User: My target is an endonuclease from Bacteroidota, possibly a single domain of it: MPVVFVYALKNDLNSEVYVGMTSELDRRLQEHNKGKNRYTKAFRPWKIFFSESHPDFISARVREKYLKTASGKNWLKKQPGFLS

My starting design is a 65-residue minibinder: EIDFDAILRSIEEMIPGLKSPNDRKTMAQMHDDLKAYAEGKIELKDIKPLQDDDDPEFEKDAAQQ

How does it sit?

Reply: All structures and outcomes here are computed, not measured, with each binding change reflecting how a structure prediction model rates that variant's interface. The binder's two helices lie against a target helix. Binder F4, I7 and L34 cover target I58, binder I11 and M30 meet target V62, and binder M14, L18 and M27 surround target Y66. In the long, acidic tail, L50 leans on target I58 and R61, several carboxylates pair with basic target residues, and F58 rests on a patch around target M21.

User: What does E59H do?

Reply: Binder E59, in the tail, only grazes target F57. With histidine there, predicted affinity is essentially unchanged. H59 finds no lasting partner, which suggests that this side chain contributes little. The starting design remains the baseline.

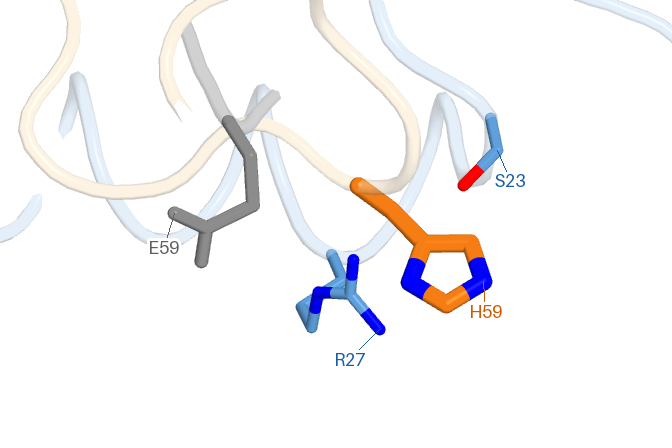
E59H near target S23 and R27, with the old side chain gray, the new one orange and target residues blue. Only one of the repeated predictions is pictured each time, with dashes for its possible hydrogen bonds; only those that persist from model to model count as bonds in the text.

User: And F58Y, next door?

Reply: Binder F58 lies against target M21, T22 and F57. The modelled interface holds level in this mutant. Tyrosine keeps target M21 and F57 and trades T22 for V4, so the patch appears to accept either ring.

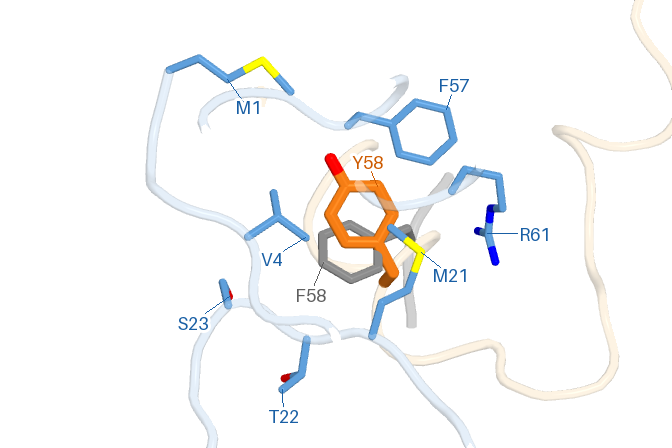
F58Y among target V4, M21, T22 and F57.

User: What about D54V?

Reply: Binder D54 forms a salt bridge from the tail to target K68. Predicted affinity stays about where it was. Valine gives up the bridge and merely brushes target R61, so that charge pair seems dispensable here.

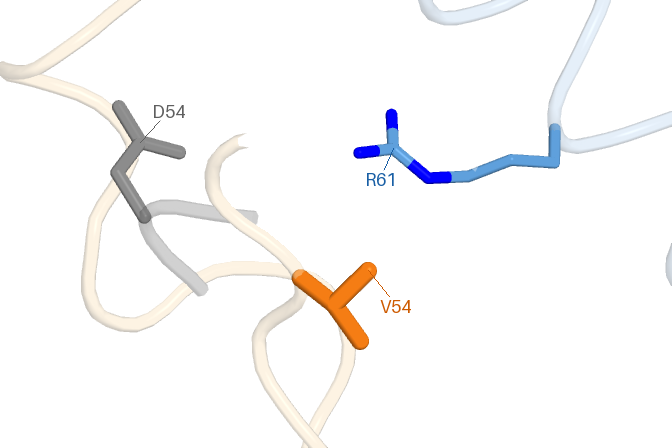
D54V beside target R61.

User: How does M30Y fare?

Reply: M30, in the binder's second helix, sits against target V62. The modelled interface deteriorates, and the edit is dropped. Tyrosine meets target R61 instead, while binder M14 loses target R63 and binder D55 loses its hydrogen bond to target Y18. A flexible methionine probably fits against the small valine better than a rigid, polar-tipped ring does.

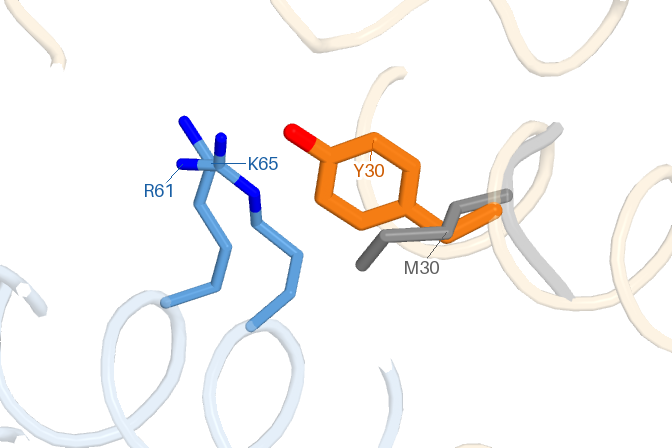
M30Y with target R61 and K65.

User: What happens with D52G?

Reply: Binder D52, in the tail, has a backbone hydrogen bond to target K65. Predicted affinity increases, making this mutant the baseline. Glycine only skims target Y18, Y39 and K68, but the binder repositions: its D23 gains hydrogen bonds to the backbone of target A70 and S71, while its I7 and M14 lose some packing. Glycine's backbone freedom may let the tail settle more comfortably.

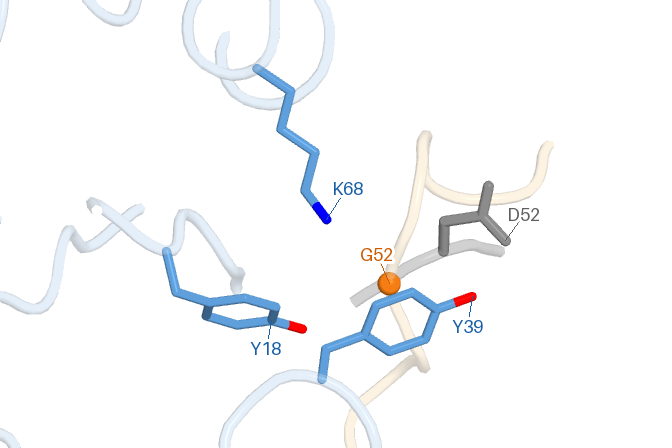
D52G near target Y18, Y39 and K68.

User: And D53S on top of that?

Reply: In this baseline, binder D53 makes a salt bridge to target R38, rests against target Y39 and has a backbone hydrogen bond to target R28. Predicted affinity decreases, so aspartate stays. Serine is left with a glancing contact to target R61, and the binder moves again. Losing the charge plausibly releases a tether that this arrangement of the tail relies on.

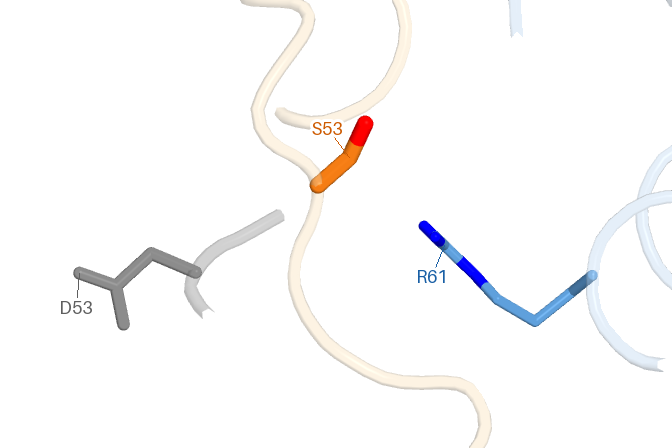
D53S beside target R61.

User: What about two together, E1P/D61L?

Reply: Neither binder E1, at the N-terminus, nor binder D61, in the tail, has a stable target contact. The pair makes the modelled interface deteriorate and is set aside. Proline remains unengaged, while leucine settles onto target M21, T22, S23 and F57. Meanwhile binder L44 loses target I58, and binder I47 loses target R61. The new packing may come at the expense of those contacts, though neither edit can be blamed alone.

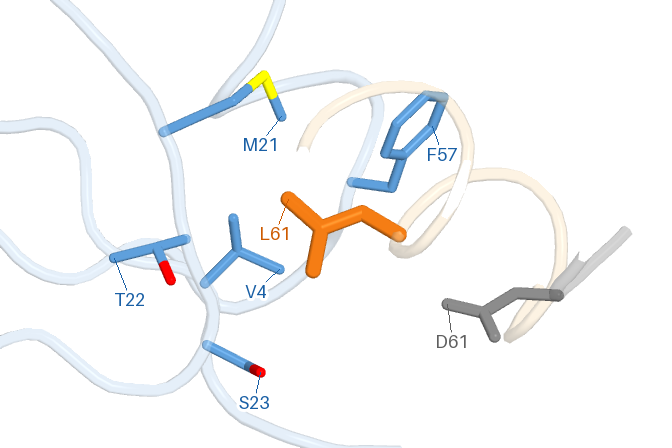
D61L with target V4, M21, T22, S23 and F57.

User: And F58Y/D61L?

Reply: Binder F58 now covers target V4, M21, T22 and F57, and binder D61 is free. Predicted affinity decreases, leaving the baseline as it is. Leucine takes over that patch, tyrosine moves to target F57 and R61, and binder I47 and P49 lose contacts with target R61. Both mutants containing D61L fare poorly, hinting that an extra hydrophobic residue misplaces the tail, but that edit is never seen alone.

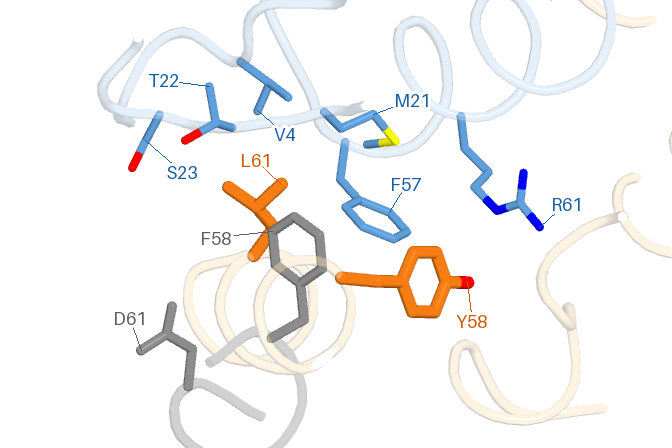
F58Y/D61L around target M21, T22, F57 and R61.

User: What does G17K/M27F do?

Reply: G17, at the end of the binder's first helix, has no persistent contact in this baseline, and M27, in the second, lies against target K65 and Y66. The modelled interface improves, and both edits join D52G in the baseline. Binder K17 meets target Y66 and makes a backbone hydrogen bond to target S71, while binder F27 keeps methionine's partners and adds target T69. The binder also shifts, bringing its I7 onto target I58 and S59, although its D23 leaves target A70 and S71. Fuller packing around target Y66 is a likely reason, with the credit belonging to the pair.

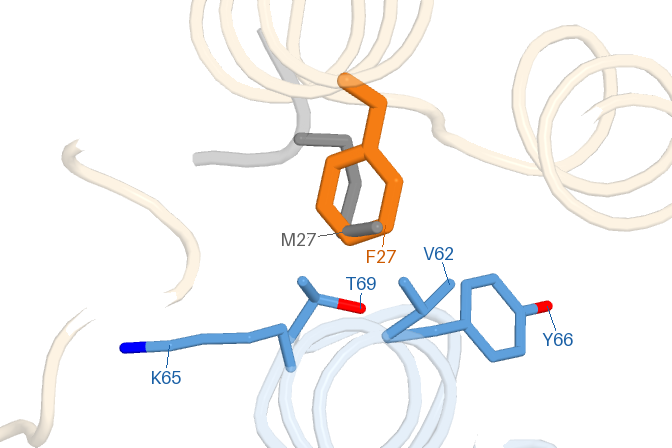
M27F among target V62, K65, Y66 and T69.

User: How about P49T?

Reply: Binder P49, a loop residue, has a backbone hydrogen bond to target K65. Predicted affinity increases, and P49T is carried forward. Threonine itself hardly reaches target K65, and binder E57 picks up packing against target T22. These contacts explain little, though removing proline's backbone constraint might ease the tail's path.

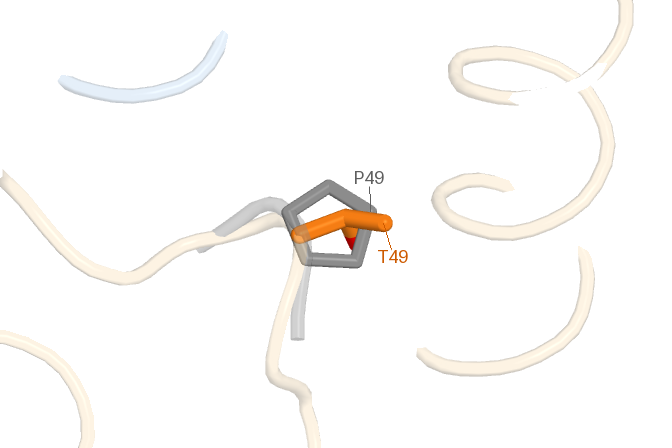
P49T, with no target residue near enough to show.

User: And its neighbour, L50A?

Reply: Binder L50 both presses against target R61 and makes a backbone hydrogen bond to it. With alanine, the modelled interface deteriorates, so leucine is retained. The hydrogen bond survives but the packing disappears, suggesting that it takes a larger nonpolar side chain to cover the arginine's aliphatic stem.

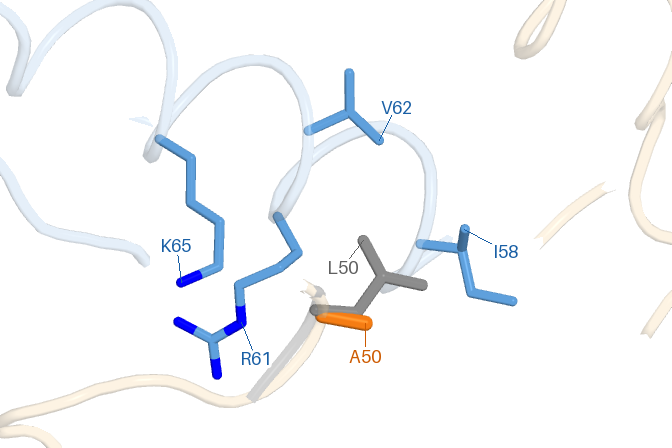
L50A with target I58, R61, V62 and K65.

User: What comes of D55E/F58Y?

Reply: Binder D55 sits near the like charge of target E64, and binder F58 covers target V4, M21, T22 and F57. There is no appreciable change in predicted affinity, and the baseline stands. The binder does rearrange: glutamate meets target N37 and hydrogen-bonds to the backbone of target R38, while tyrosine moves to target R28 and N37. These contacts may offset the abandoned patch and the hydrogen bonds that binder E57 loses.

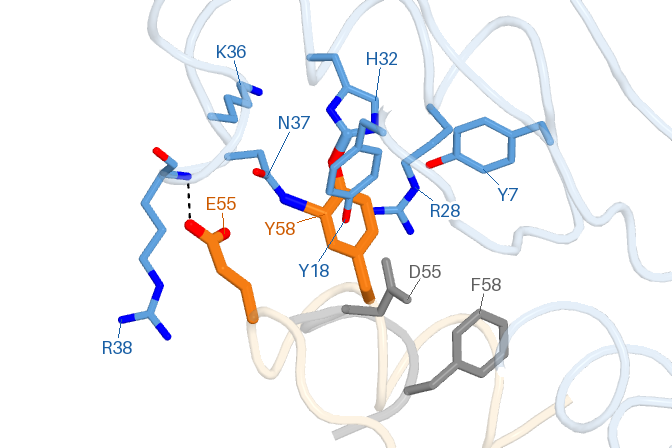
D55E/F58Y near target R28, N37 and R38.

User: What about I2Y, at the other end?

Reply: Binder I2, just ahead of the first helix, touches target D56 and I58. The modelled interface is much the same. Tyrosine keeps both partners and adds none, so the extra bulk seems to be tolerated without being used.

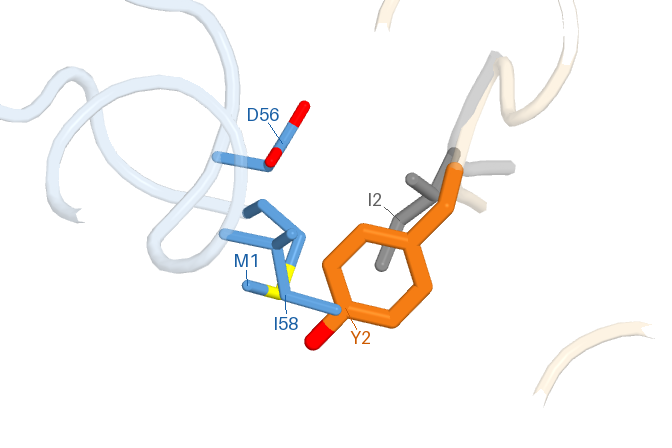
I2Y beside target M1, D56 and I58.

User: And D55L?

Reply: Binder D55 is the tail aspartate close to target E64. Predicted affinity holds steady. Leucine removes that like-charge pairing but finds no regular partner. Binder D61 gains a salt bridge to target R28, while binder D54 loses target Y39 and binder E57 loses target T22. Either the repulsion is mild, or these changes roughly cancel its relief.

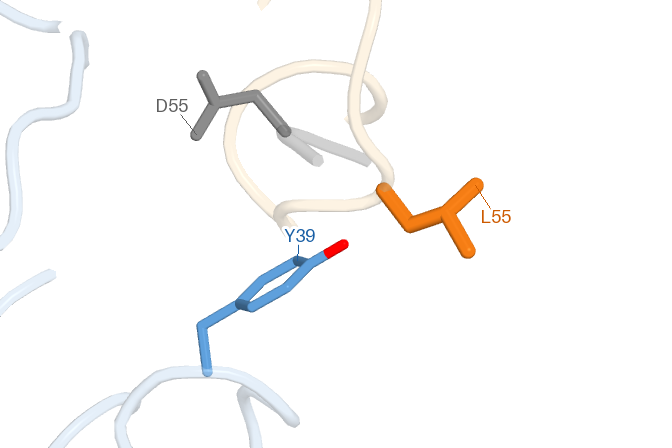
D55L near target Y39.

User: What does F58Y do alone on this baseline?

Reply: Binder F58 still rests on target V4, M21, T22 and F57. The modelled interface neither improves nor deteriorates noticeably. Tyrosine retains those partners and adds target S23, hydrogen-bonding to its backbone. That bond may only repay the cost of taking the hydroxyl out of water.

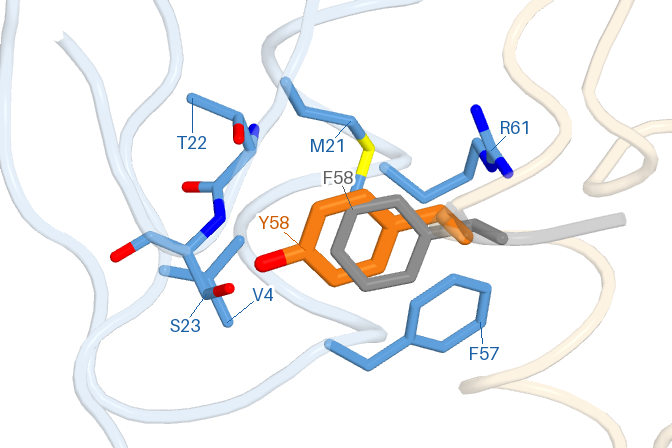
F58Y among target V4, M21, T22, S23 and F57.

User: And F58I?

Reply: This replaces the ring on that same patch with a branched aliphatic side chain. Predicted affinity is about equal to the baseline's. Isoleucine keeps only target M21, but binder E59 gains a salt bridge to target R61, and binder D61 one to target R28. The tail's spare acids may compensate for the lost packing.

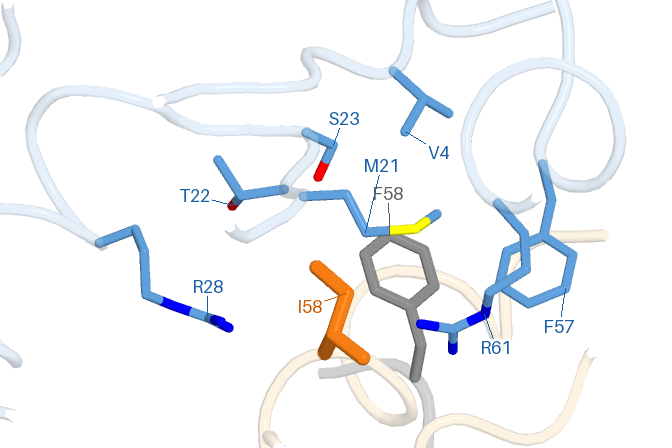
F58I with target M21, R28, F57 and R61.

User: What about E57D?

Reply: Binder E57 hydrogen-bonds to target T22 and S23 and forms a salt bridge with target R28. Shortening it leaves the modelled interface on a par with the baseline. Aspartate keeps the bridge, loses the hydrogen bonds and comes near the like charge of target E31, so those bonds appear not to be decisive.

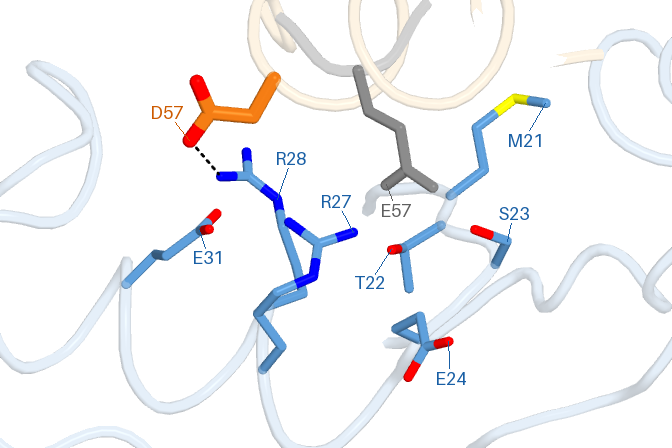
E57D near target T22, S23, R28 and E31.

User: Which design is best overall?

Reply: The baseline carrying G17K/M27F/P49T/D52G has far higher predicted affinity than the start, and its interface is modelled with confidence: EIDFDAILRSIEEMIPKLKSPNDRKTFAQMHDDLKAYAEGKIELKDIKTLQGDDDPEFEKDAAQQ

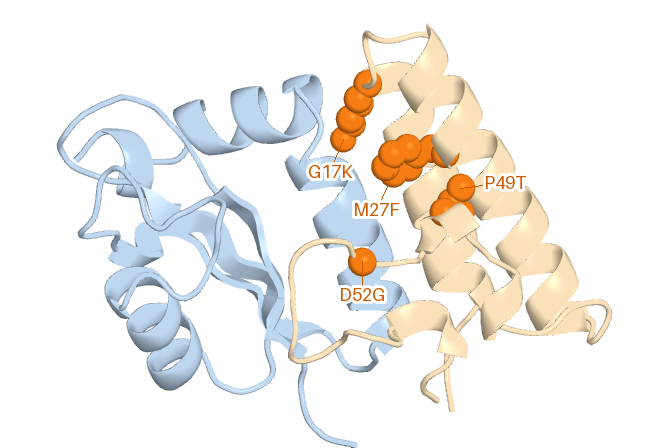
The whole final complex, with the target pale blue, the binder pale orange and side chains that differ from the start as orange spheres.

User: So what does this target want from a binder?

Reply: The predictions favor nonpolar cover along the target helix bearing I58, V62 and Y66. Binder I2, F4, I7, L34, Y37 and L44 gather around target I58, binder I11, M14 and M30 meet target V62, and binder M14, L18 and F27 enclose target Y66. On the binder, K17 and F27 are favored as a pair, and flexible methionine is preferred to tyrosine at 30.

Where the tail passes target R61 and K65, the predictions favor leucine's bulk at binder position 50, threonine over proline at 49 and glycine over aspartate at 52. Farther along, binder D54 and E57 pair with target K68 and R28, and binder F58 covers the patch around target M21, yet positions 54, 55 and 57 to 59 accept substitutions with little predicted effect.

The edits to avoid are M30Y, L50A, the combinations containing D61L, and D53S, at least where that aspartate pairs with target R38. Extra contacts in the tail do not by themselves mean higher predicted affinity.